Client: The target is a four-helix bundle copper-binding protein from Bacteroidota: MKNSAMIEACLACFAACEMCATECIKMISADHLRCIALCRDCAEICALCIKLEQRDSEFSHDVMQLCVESCTACAAECEKFAAHHDHCRECAEVCRKCASECQAA

My starting design is an 89-residue minibinder: GEEEEEEEEIEKVEELLEAIKEIDKERHEQIAEKFAKPVKKKHGISDDKAEKIKERLKKRFEEITDDDEDIRAVLEAALERRLRRRRRS

Here is the predicted structure of the unmutated complex.
């Protein structure tokens, strides 16, 4: 499978971001609005990366660059809460890994 | 009292739902622009085609992202659990 490390990282990132966004929503707190938004965006972009790579799209690399930017921003935001919320710490770690894999692909 | 606290939490849920919707709209526009602009330049496509790509991406994000009812359901379930805990403690 071509770019299997990138695909695996995007799958993990999609799952982590969906879970983190949901857990942040459950907190009923305005402090996490940016984290919610970035996680939701990052999940969508990771899913798109997988789809375009599997379709051998001419835009696959362009989406990977968008993914690097999105995952990096998401990780930075989640890291603000990582000391107190495991879902944020785990999401940040997965997002950093995903950004690295998309950059290298 | 207890009823005033519940009203404040319900209003907070409504405010959060609206804030999430507002941020999503703004971010989807930013993301679509960030994608379409470099793609236009790299692939040498017309302004008209780049705008269509931008709009398709915005629409795809809207179709993939949870709608207002899903976010509301999560918020309402979380609020319900908070209120049940208060009544039992």
């Amino acid at each position: 499978m071509k770019n299997s490390a990138m695909i695996e990282a995007c799958l993990a990132c999609f799952a982590a971001c969906e879970m983190c966004a949901t857990e942040c929503i459950k907190m009923i707190s305005a402090d996490h609005l940016r984290c919610i938004a970035l996680c939701r965006d990052c999940a969508e972009i990771c899913a798109l990366c997988i789809k375009l790579e599997q379709r051998d799209s001419e835009f696959s690399h362009d989406v990977m660059q968008l993914c690097v930017e999105s995952c990096t921003a998401c990780a930075a935001e989640c890291e603000k809460f990582a000391a107190h919320h495991d879902h944020c710490r785990e999401c940040a770690e997965v997002c950093r890994k995903c950004a690295s894999e998309c950059q290298a692909a | 009292g207890e009823e005033e606290e519940e009203e404040e939490e319900i209003e907070k849920v409504e405010e959060l739902l609206e804030a999430i919707k507002e941020i999503d709209k703004e971010r989807h526009e930013q993301i679509a622009e960030k994608f379409a602009k470099p793609v236009k330049k790299k692939h040498g496509i017309s302004d008209d085609k780049a705008e269509k790509i931008k709009e398709r991406l915005k629409k795809r994000f809207e179709e993939i992202t949870d709608d207002d009812e899903d976010i509301r359901a999560v918020l309402e379930a979380a609020l319900e659990r908070r209120l049940r805990r208060r009544r039992r403690s």

Where do they meet?

Consultant: The binder's three helices cover a mostly helical face of the target. Nonpolar target residues include I25, I28 and L33 at one end and F59, V63 and L66 at the other, with charged R40, D41 and D62 among them. All structures and binding effects here are model predictions, and experiments could show otherwise.

Client: Binder R27 forms a salt bridge with target D41, and binder K42 with target D62. Estimate whether R27E with K42R improves, impairs or maintains binding.

Consultant: It likely impairs it, and the mutant has no reliable docked position. E27 may repel target D41, though the substitutions aren't separated here.

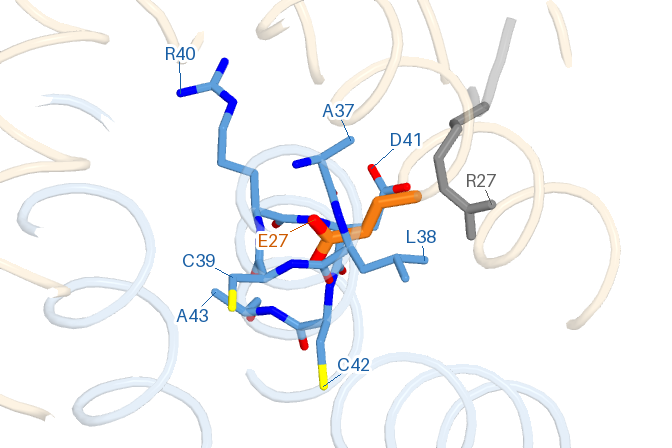
R27E laid onto the starting pose near target A37, L38 and D41, with the old side chain gray, the new one orange and target residues blue. Here and below, any dashes link polar atoms that lie close in one sampled model; the text follows the consensus of the predictions, so the two can differ.

Client: Binder I31 lies against target D41, I45 and L66, while binder H43 touches target F59 and hydrogen-bonds to D62. If I introduce I31Y and H43N, does binding go down?

Consultant: Yes, it is predicted to drop sharply, with no dependable pose. Tyrosine may crowd its site, or asparagine may fall short of its partners.

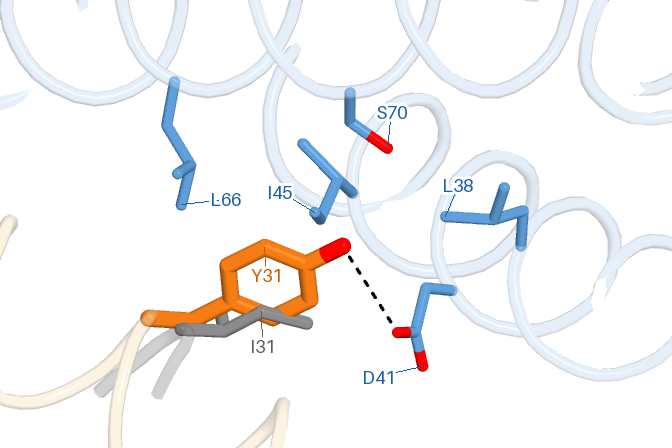
I31Y near target D41, I45 and L66.

Client: Binder I23 touches target L33. What consequence does I23L have?

Consultant: Predicted binding becomes weaker and the placement uncertain. The contacts don't explain why so modest a change matters.

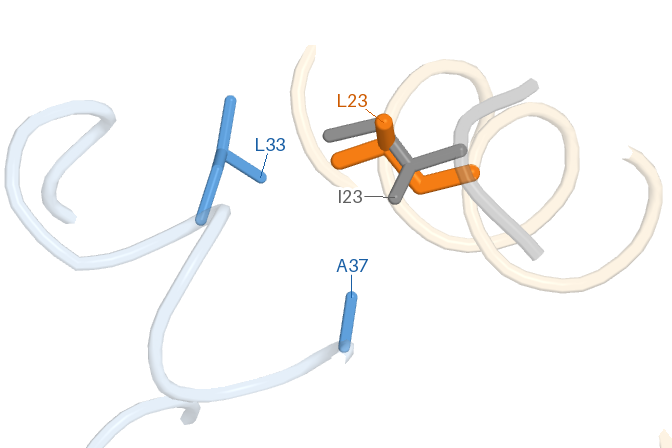
I23L near target L33 and A37.

Client: Binder I71 rests on target R40, and binder A78 on target K26 and I28. Explain what I71Y with A78V does.

Consultant: It greatly impairs modelled binding, leaving no trustworthy pose. Both add bulk to the third helix, which may lack room for it.

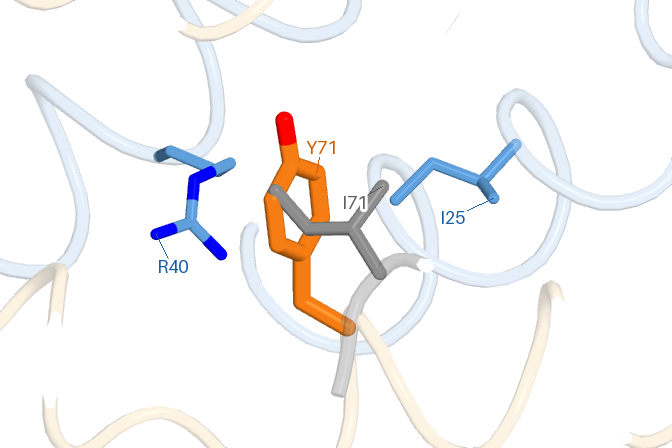
I71Y near target I25 and R40.

Client: Binder K34 forms a salt bridge with target E69. What is your estimate for K34F?

Consultant: It likely impairs binding severely, and the docking becomes unclear. Phenylalanine cannot pair with a carboxylate, a plausible cause.

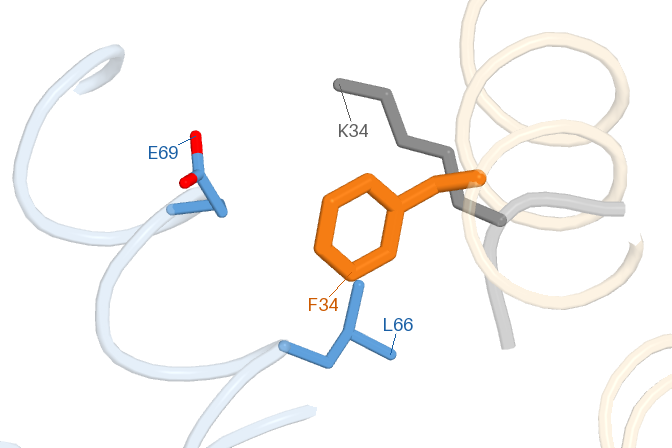
K34F near target L66 and E69.

Client: Binder E9 has no steady partner, while binder L16 touches target I28, S29 and A30. With E9Y and L16Y, does binding go down?

Consultant: Yes, steeply in the prediction, and no clear pose emerges. Tyrosine may be too large beside that target loop, but E9Y could contribute.

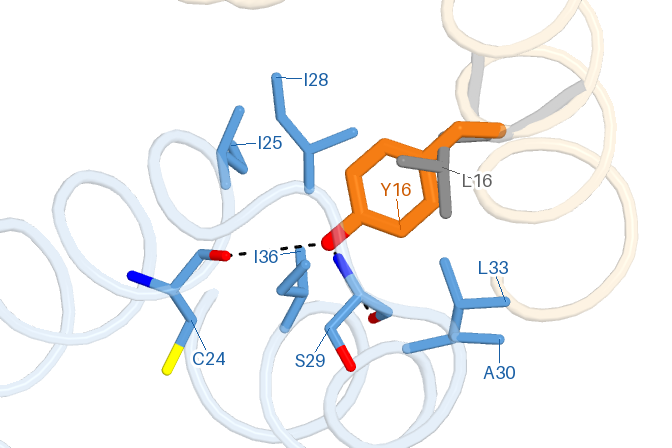
L16Y near target I28, S29, A30 and L33.

Client: Binder I20 meets target L33, and binder I71 meets target R40. What follows from I20A with I71V?

Consultant: Computed binding becomes much weaker, without a settled pose. Both remove nonpolar surface, perhaps leaving gaps.

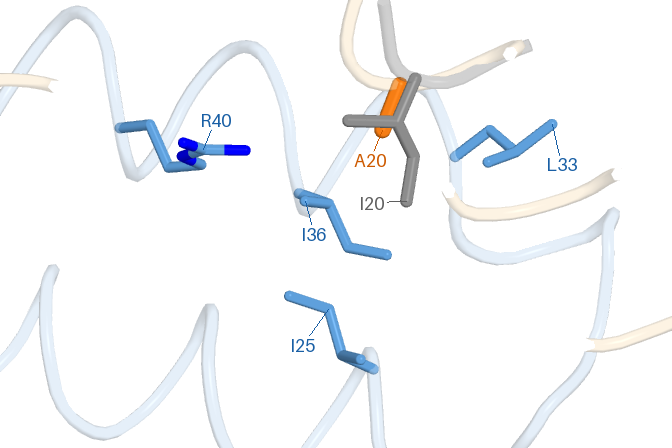
I20A near target I25, L33 and I36.

Client: Neither E9 nor R81 of the binder steadily touches the target. Explain what E9M with R81E does.

Consultant: It strongly impairs predicted binding and leaves the placement in doubt. Direct contacts offer no explanation.

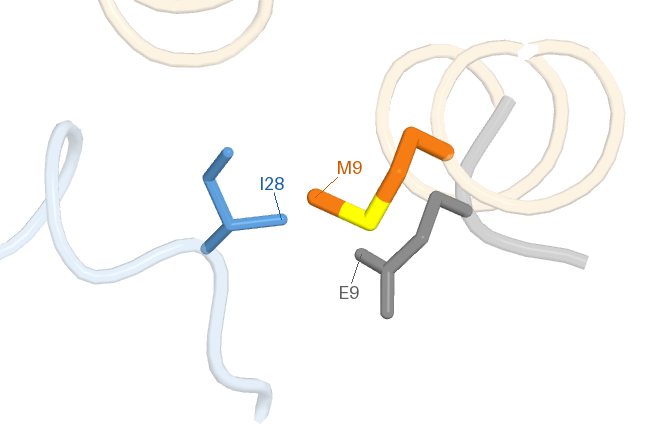
E9M near target I28.

Client: Binder R82 hydrogen-bonds to the backbone of target M27 and touches I28. How would you estimate R82W?

Consultant: It likely impairs binding heavily, with no credible pose. A rigid ring probably cannot reproduce arginine's reach to that backbone.

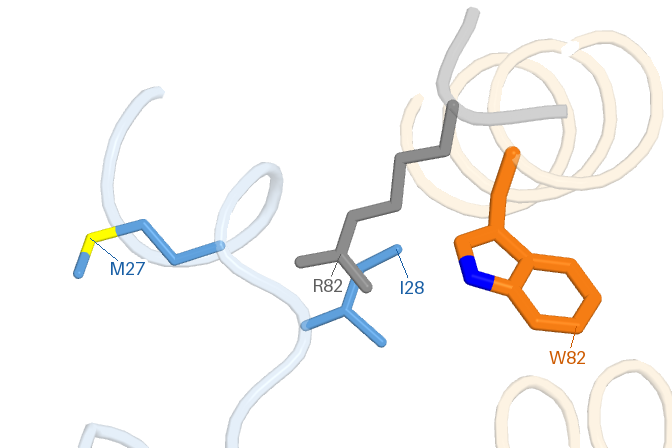
R82W near target M27 and I28.

Client: Binder K42 pairs with target D62, and binder A78 sits against target K26 and I28. If I introduce K42R and A78G, does binding go down?

Consultant: No, predicted binding goes up greatly, and this mutant becomes the current lead. R42 keeps the salt bridge and adds target H61, while G78 only grazes its neighbors. Binder H43 gains target E58, and binder R27 loses target L38. Arginine's broader tip and glycine's small size might both improve the fit.

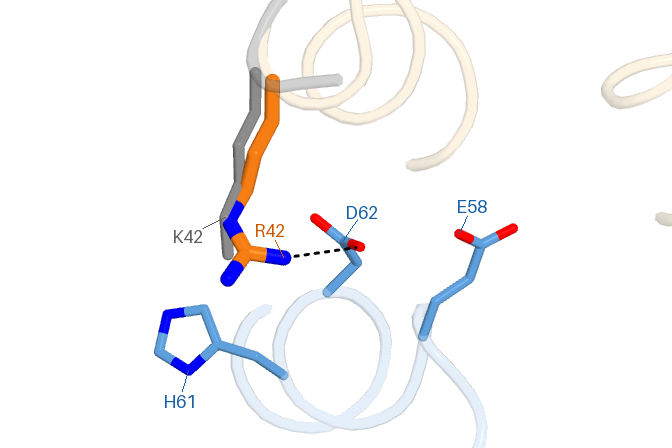
K42R near target E58, H61 and D62.

Client: In the current lead, R42 touches target H61 and pairs with D62. What consequence does reverting it, R42K, have?

Consultant: Modelled binding becomes weaker. Lysine keeps the salt bridge but loses target H61, and binder H43 loses target E58. This isolates a benefit from arginine, probably through contact beyond the charge pair, so R42 stays.

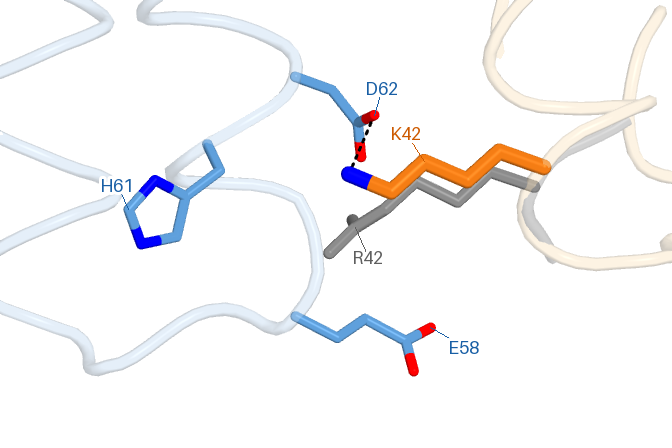
R42K near target E58, H61 and D62.

Client: Binder V74 now touches target T22, I25 and K26. Explain what V74A does.

Consultant: It enhances predicted binding and joins the current lead. A74 touches only target I25. Binder I20 gains target I36 and binder D70 pairs with target R40, while binder K12, L16 and F61 lose target I28, A30 and I45, respectively. Less bulk may let the helices settle more favorably.

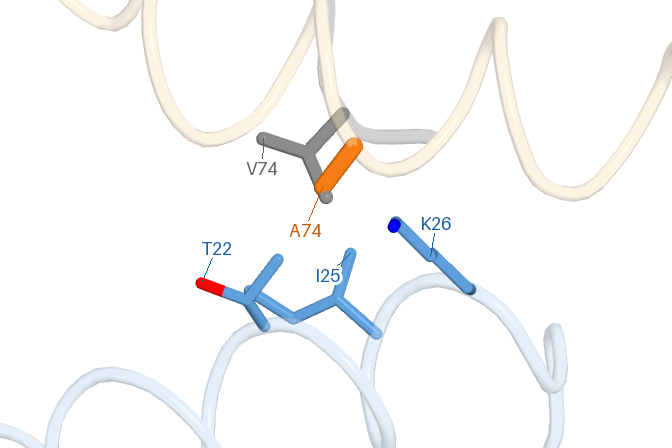
V74A near target T22, I25 and K26.

Client: Binder H43 touches target E58 and F59 and hydrogen-bonds to D62. What is your estimate for H43Q?

Consultant: It likely impairs binding severely, with no reliable pose. Glutamine can hydrogen-bond too, so the ring's shape may matter, consistent with the earlier mutant containing H43N.

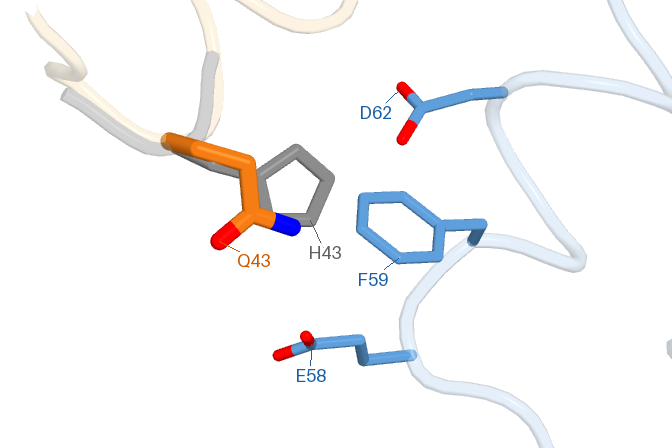
H43Q near target E58, F59 and D62.

Client: Binder L16 touches target I28, and binder F35 lies on target D62, V63 and L66. With L16I and F35Y, does binding go down?

Consultant: Yes, the predicted drop is large and the docking uncertain. The added hydroxyl may suit that largely nonpolar patch poorly, or isoleucine's branching may interfere.

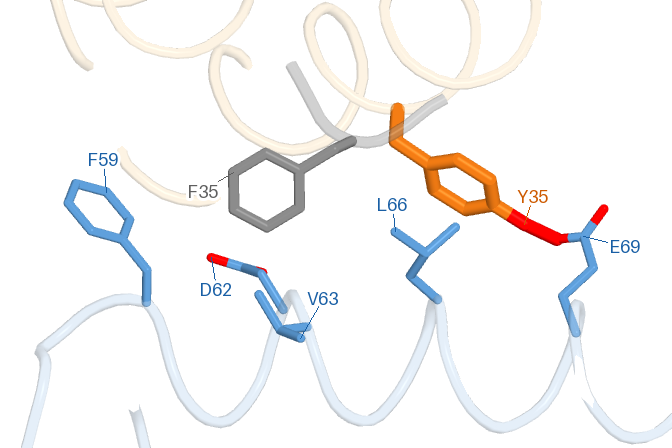
F35Y near target D62, V63 and L66.

Client: Binder I23 touches target L33 and A37, and binder I64 touches target E44. What consequence does I23L with I64A have?

Consultant: Computed binding becomes stronger, making this the current lead. Both positions keep their partners. Binder K12, L16 and K34 regain target I28, A30 and E69, respectively, while binder D70 loses its salt bridge. Since I23L alone hurt the starting design, the gain may reflect I64A, the combination or the changed background.

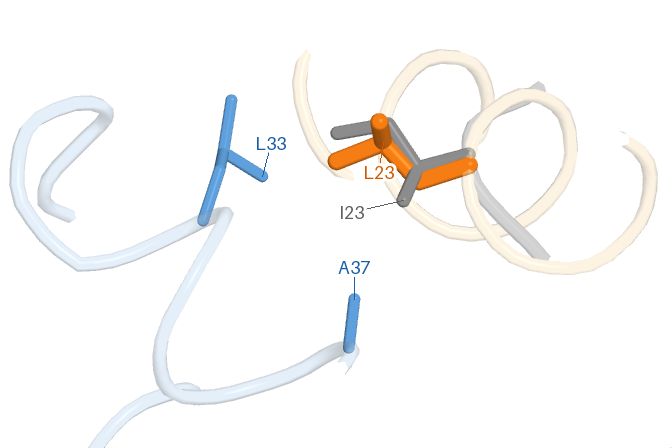
I23L near target L33 and A37.

Client: Binder F35 still meets target D62, V63 and L66, and binder L75 meets target I25. Explain what F35Y with L75R does.

Consultant: It greatly impairs modelled binding, leaving no dependable pose. Both put polar groups against nonpolar surface. F35Y is again suspect, but never appears alone.

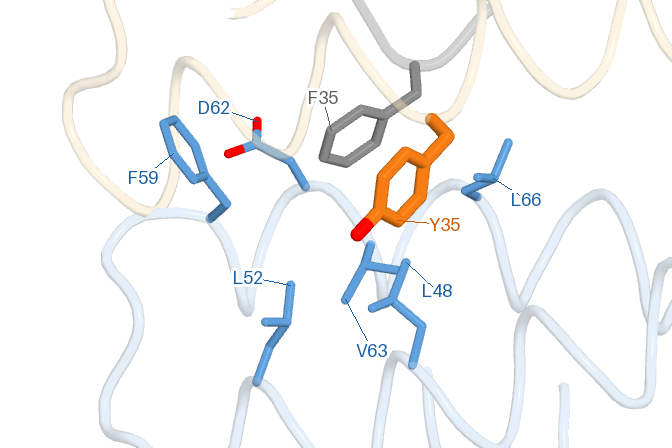
F35Y laid onto the current lead's pose near target D62, V63 and L66.

Client: Binder K12 touches target I28, and binder R27 pairs with target D41, close to like-charged R34. How would you estimate K12S with R27K?

Consultant: It likely impairs binding severely. S12 has no steady contact, and K27 still touches target D41 but loses the salt bridge while remaining near R34. Either loss could be responsible.

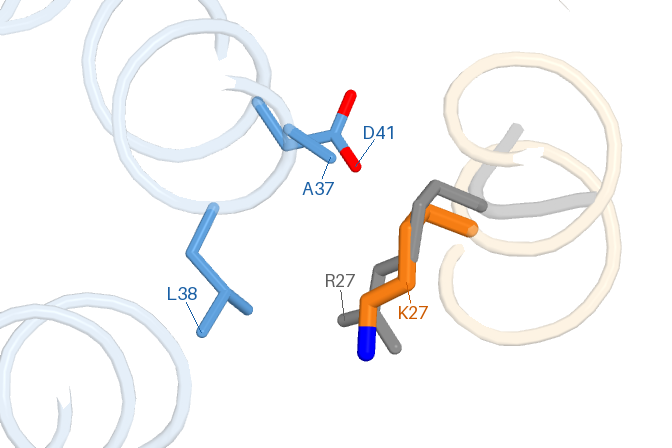
R27K near target A37, L38 and D41.

Client: Binder R60 rests on target L48, near like-charged K51. If I introduce R60F, does binding go down?

Consultant: No, predicted binding holds about steady, and the current lead keeps R60. F60 touches target E44 and L48 without the repulsion, but binder D24 now sits near like-charged target D41. These effects may cancel.

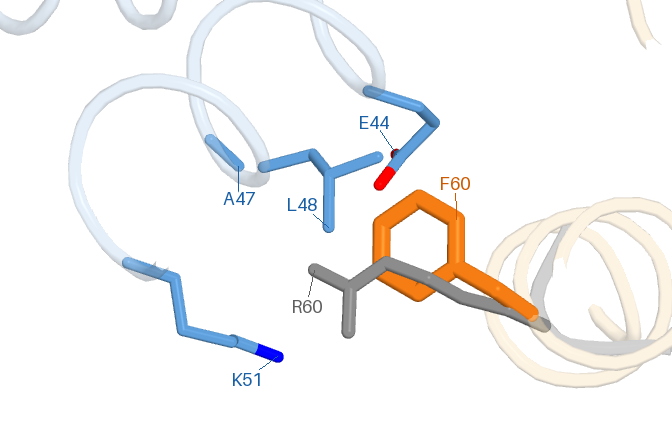
R60F near target E44, L48 and K51.

Client: Binder L16 touches target I28, A30 and L33, and binder R42 engages target H61 and D62. What follows from L16W with R42L?

Consultant: Predicted binding becomes far weaker, with no clear pose. Leucine cannot form the salt bridge, and tryptophan may crowd the target loop.

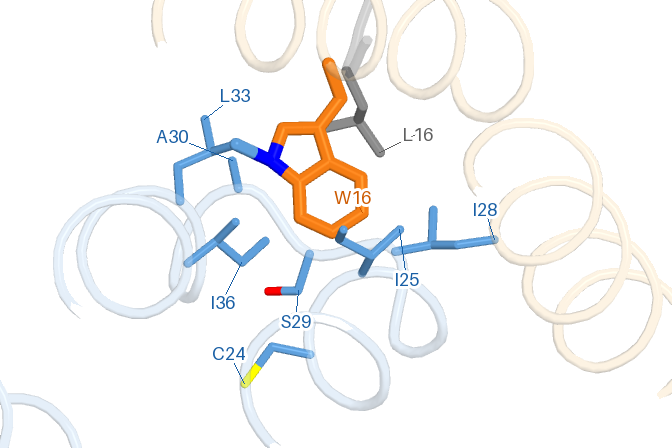
L16W near target I28, A30 and L33.

Client: Which design comes out best overall?

Consultant: The one carrying I23L, K42R, I64A, V74A and A78G, with a confidently modelled interface and far better predicted binding than the start: GEEEEEEEEIEKVEELLEAIKELDKERHEQIAEKFAKPVKKRHGISDDKAEKIKERLKKRFEEATDDDEDIRAALEAGLERRLRRRRRS

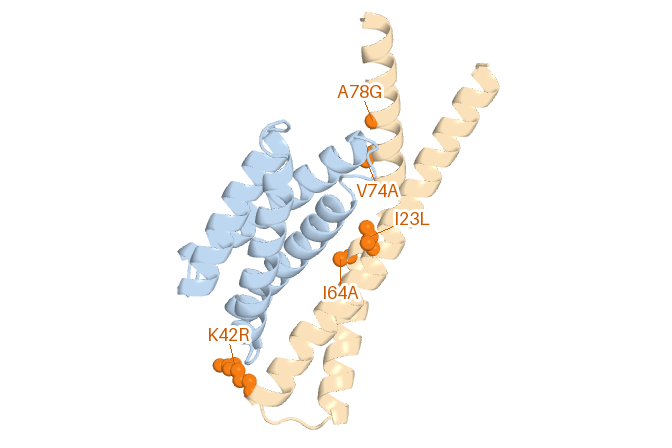
The final complex, with the target pale blue, the binder pale orange and side chains differing from the start as orange spheres.

Client: What does this target want from a binder?

Consultant: The predictions favor arginine at binder position 42 against target H61 and D62, histidine at 43 beside target F59 and D62, and lysine at 34 opposite target E69. They also favor keeping binder R82 by target I28 and, less certainly, binder R27 paired with target D41.

Binder L16, I20, I71 and L75 cover the nonpolar patch around target I25, I28 and L33, while binder I31 and F35 cover the one around target L66. Keeping these is favored, though the evidence comes from paired substitutions. Small side chains suit binder position 74 and, more tentatively, 64 and 78, while position 60 tolerates arginine or phenylalanine.

The predictions argue against adding bulky rings at the close contacts, putting polar groups on the nonpolar patches or giving up the salt bridges to target D41, D62 and E69.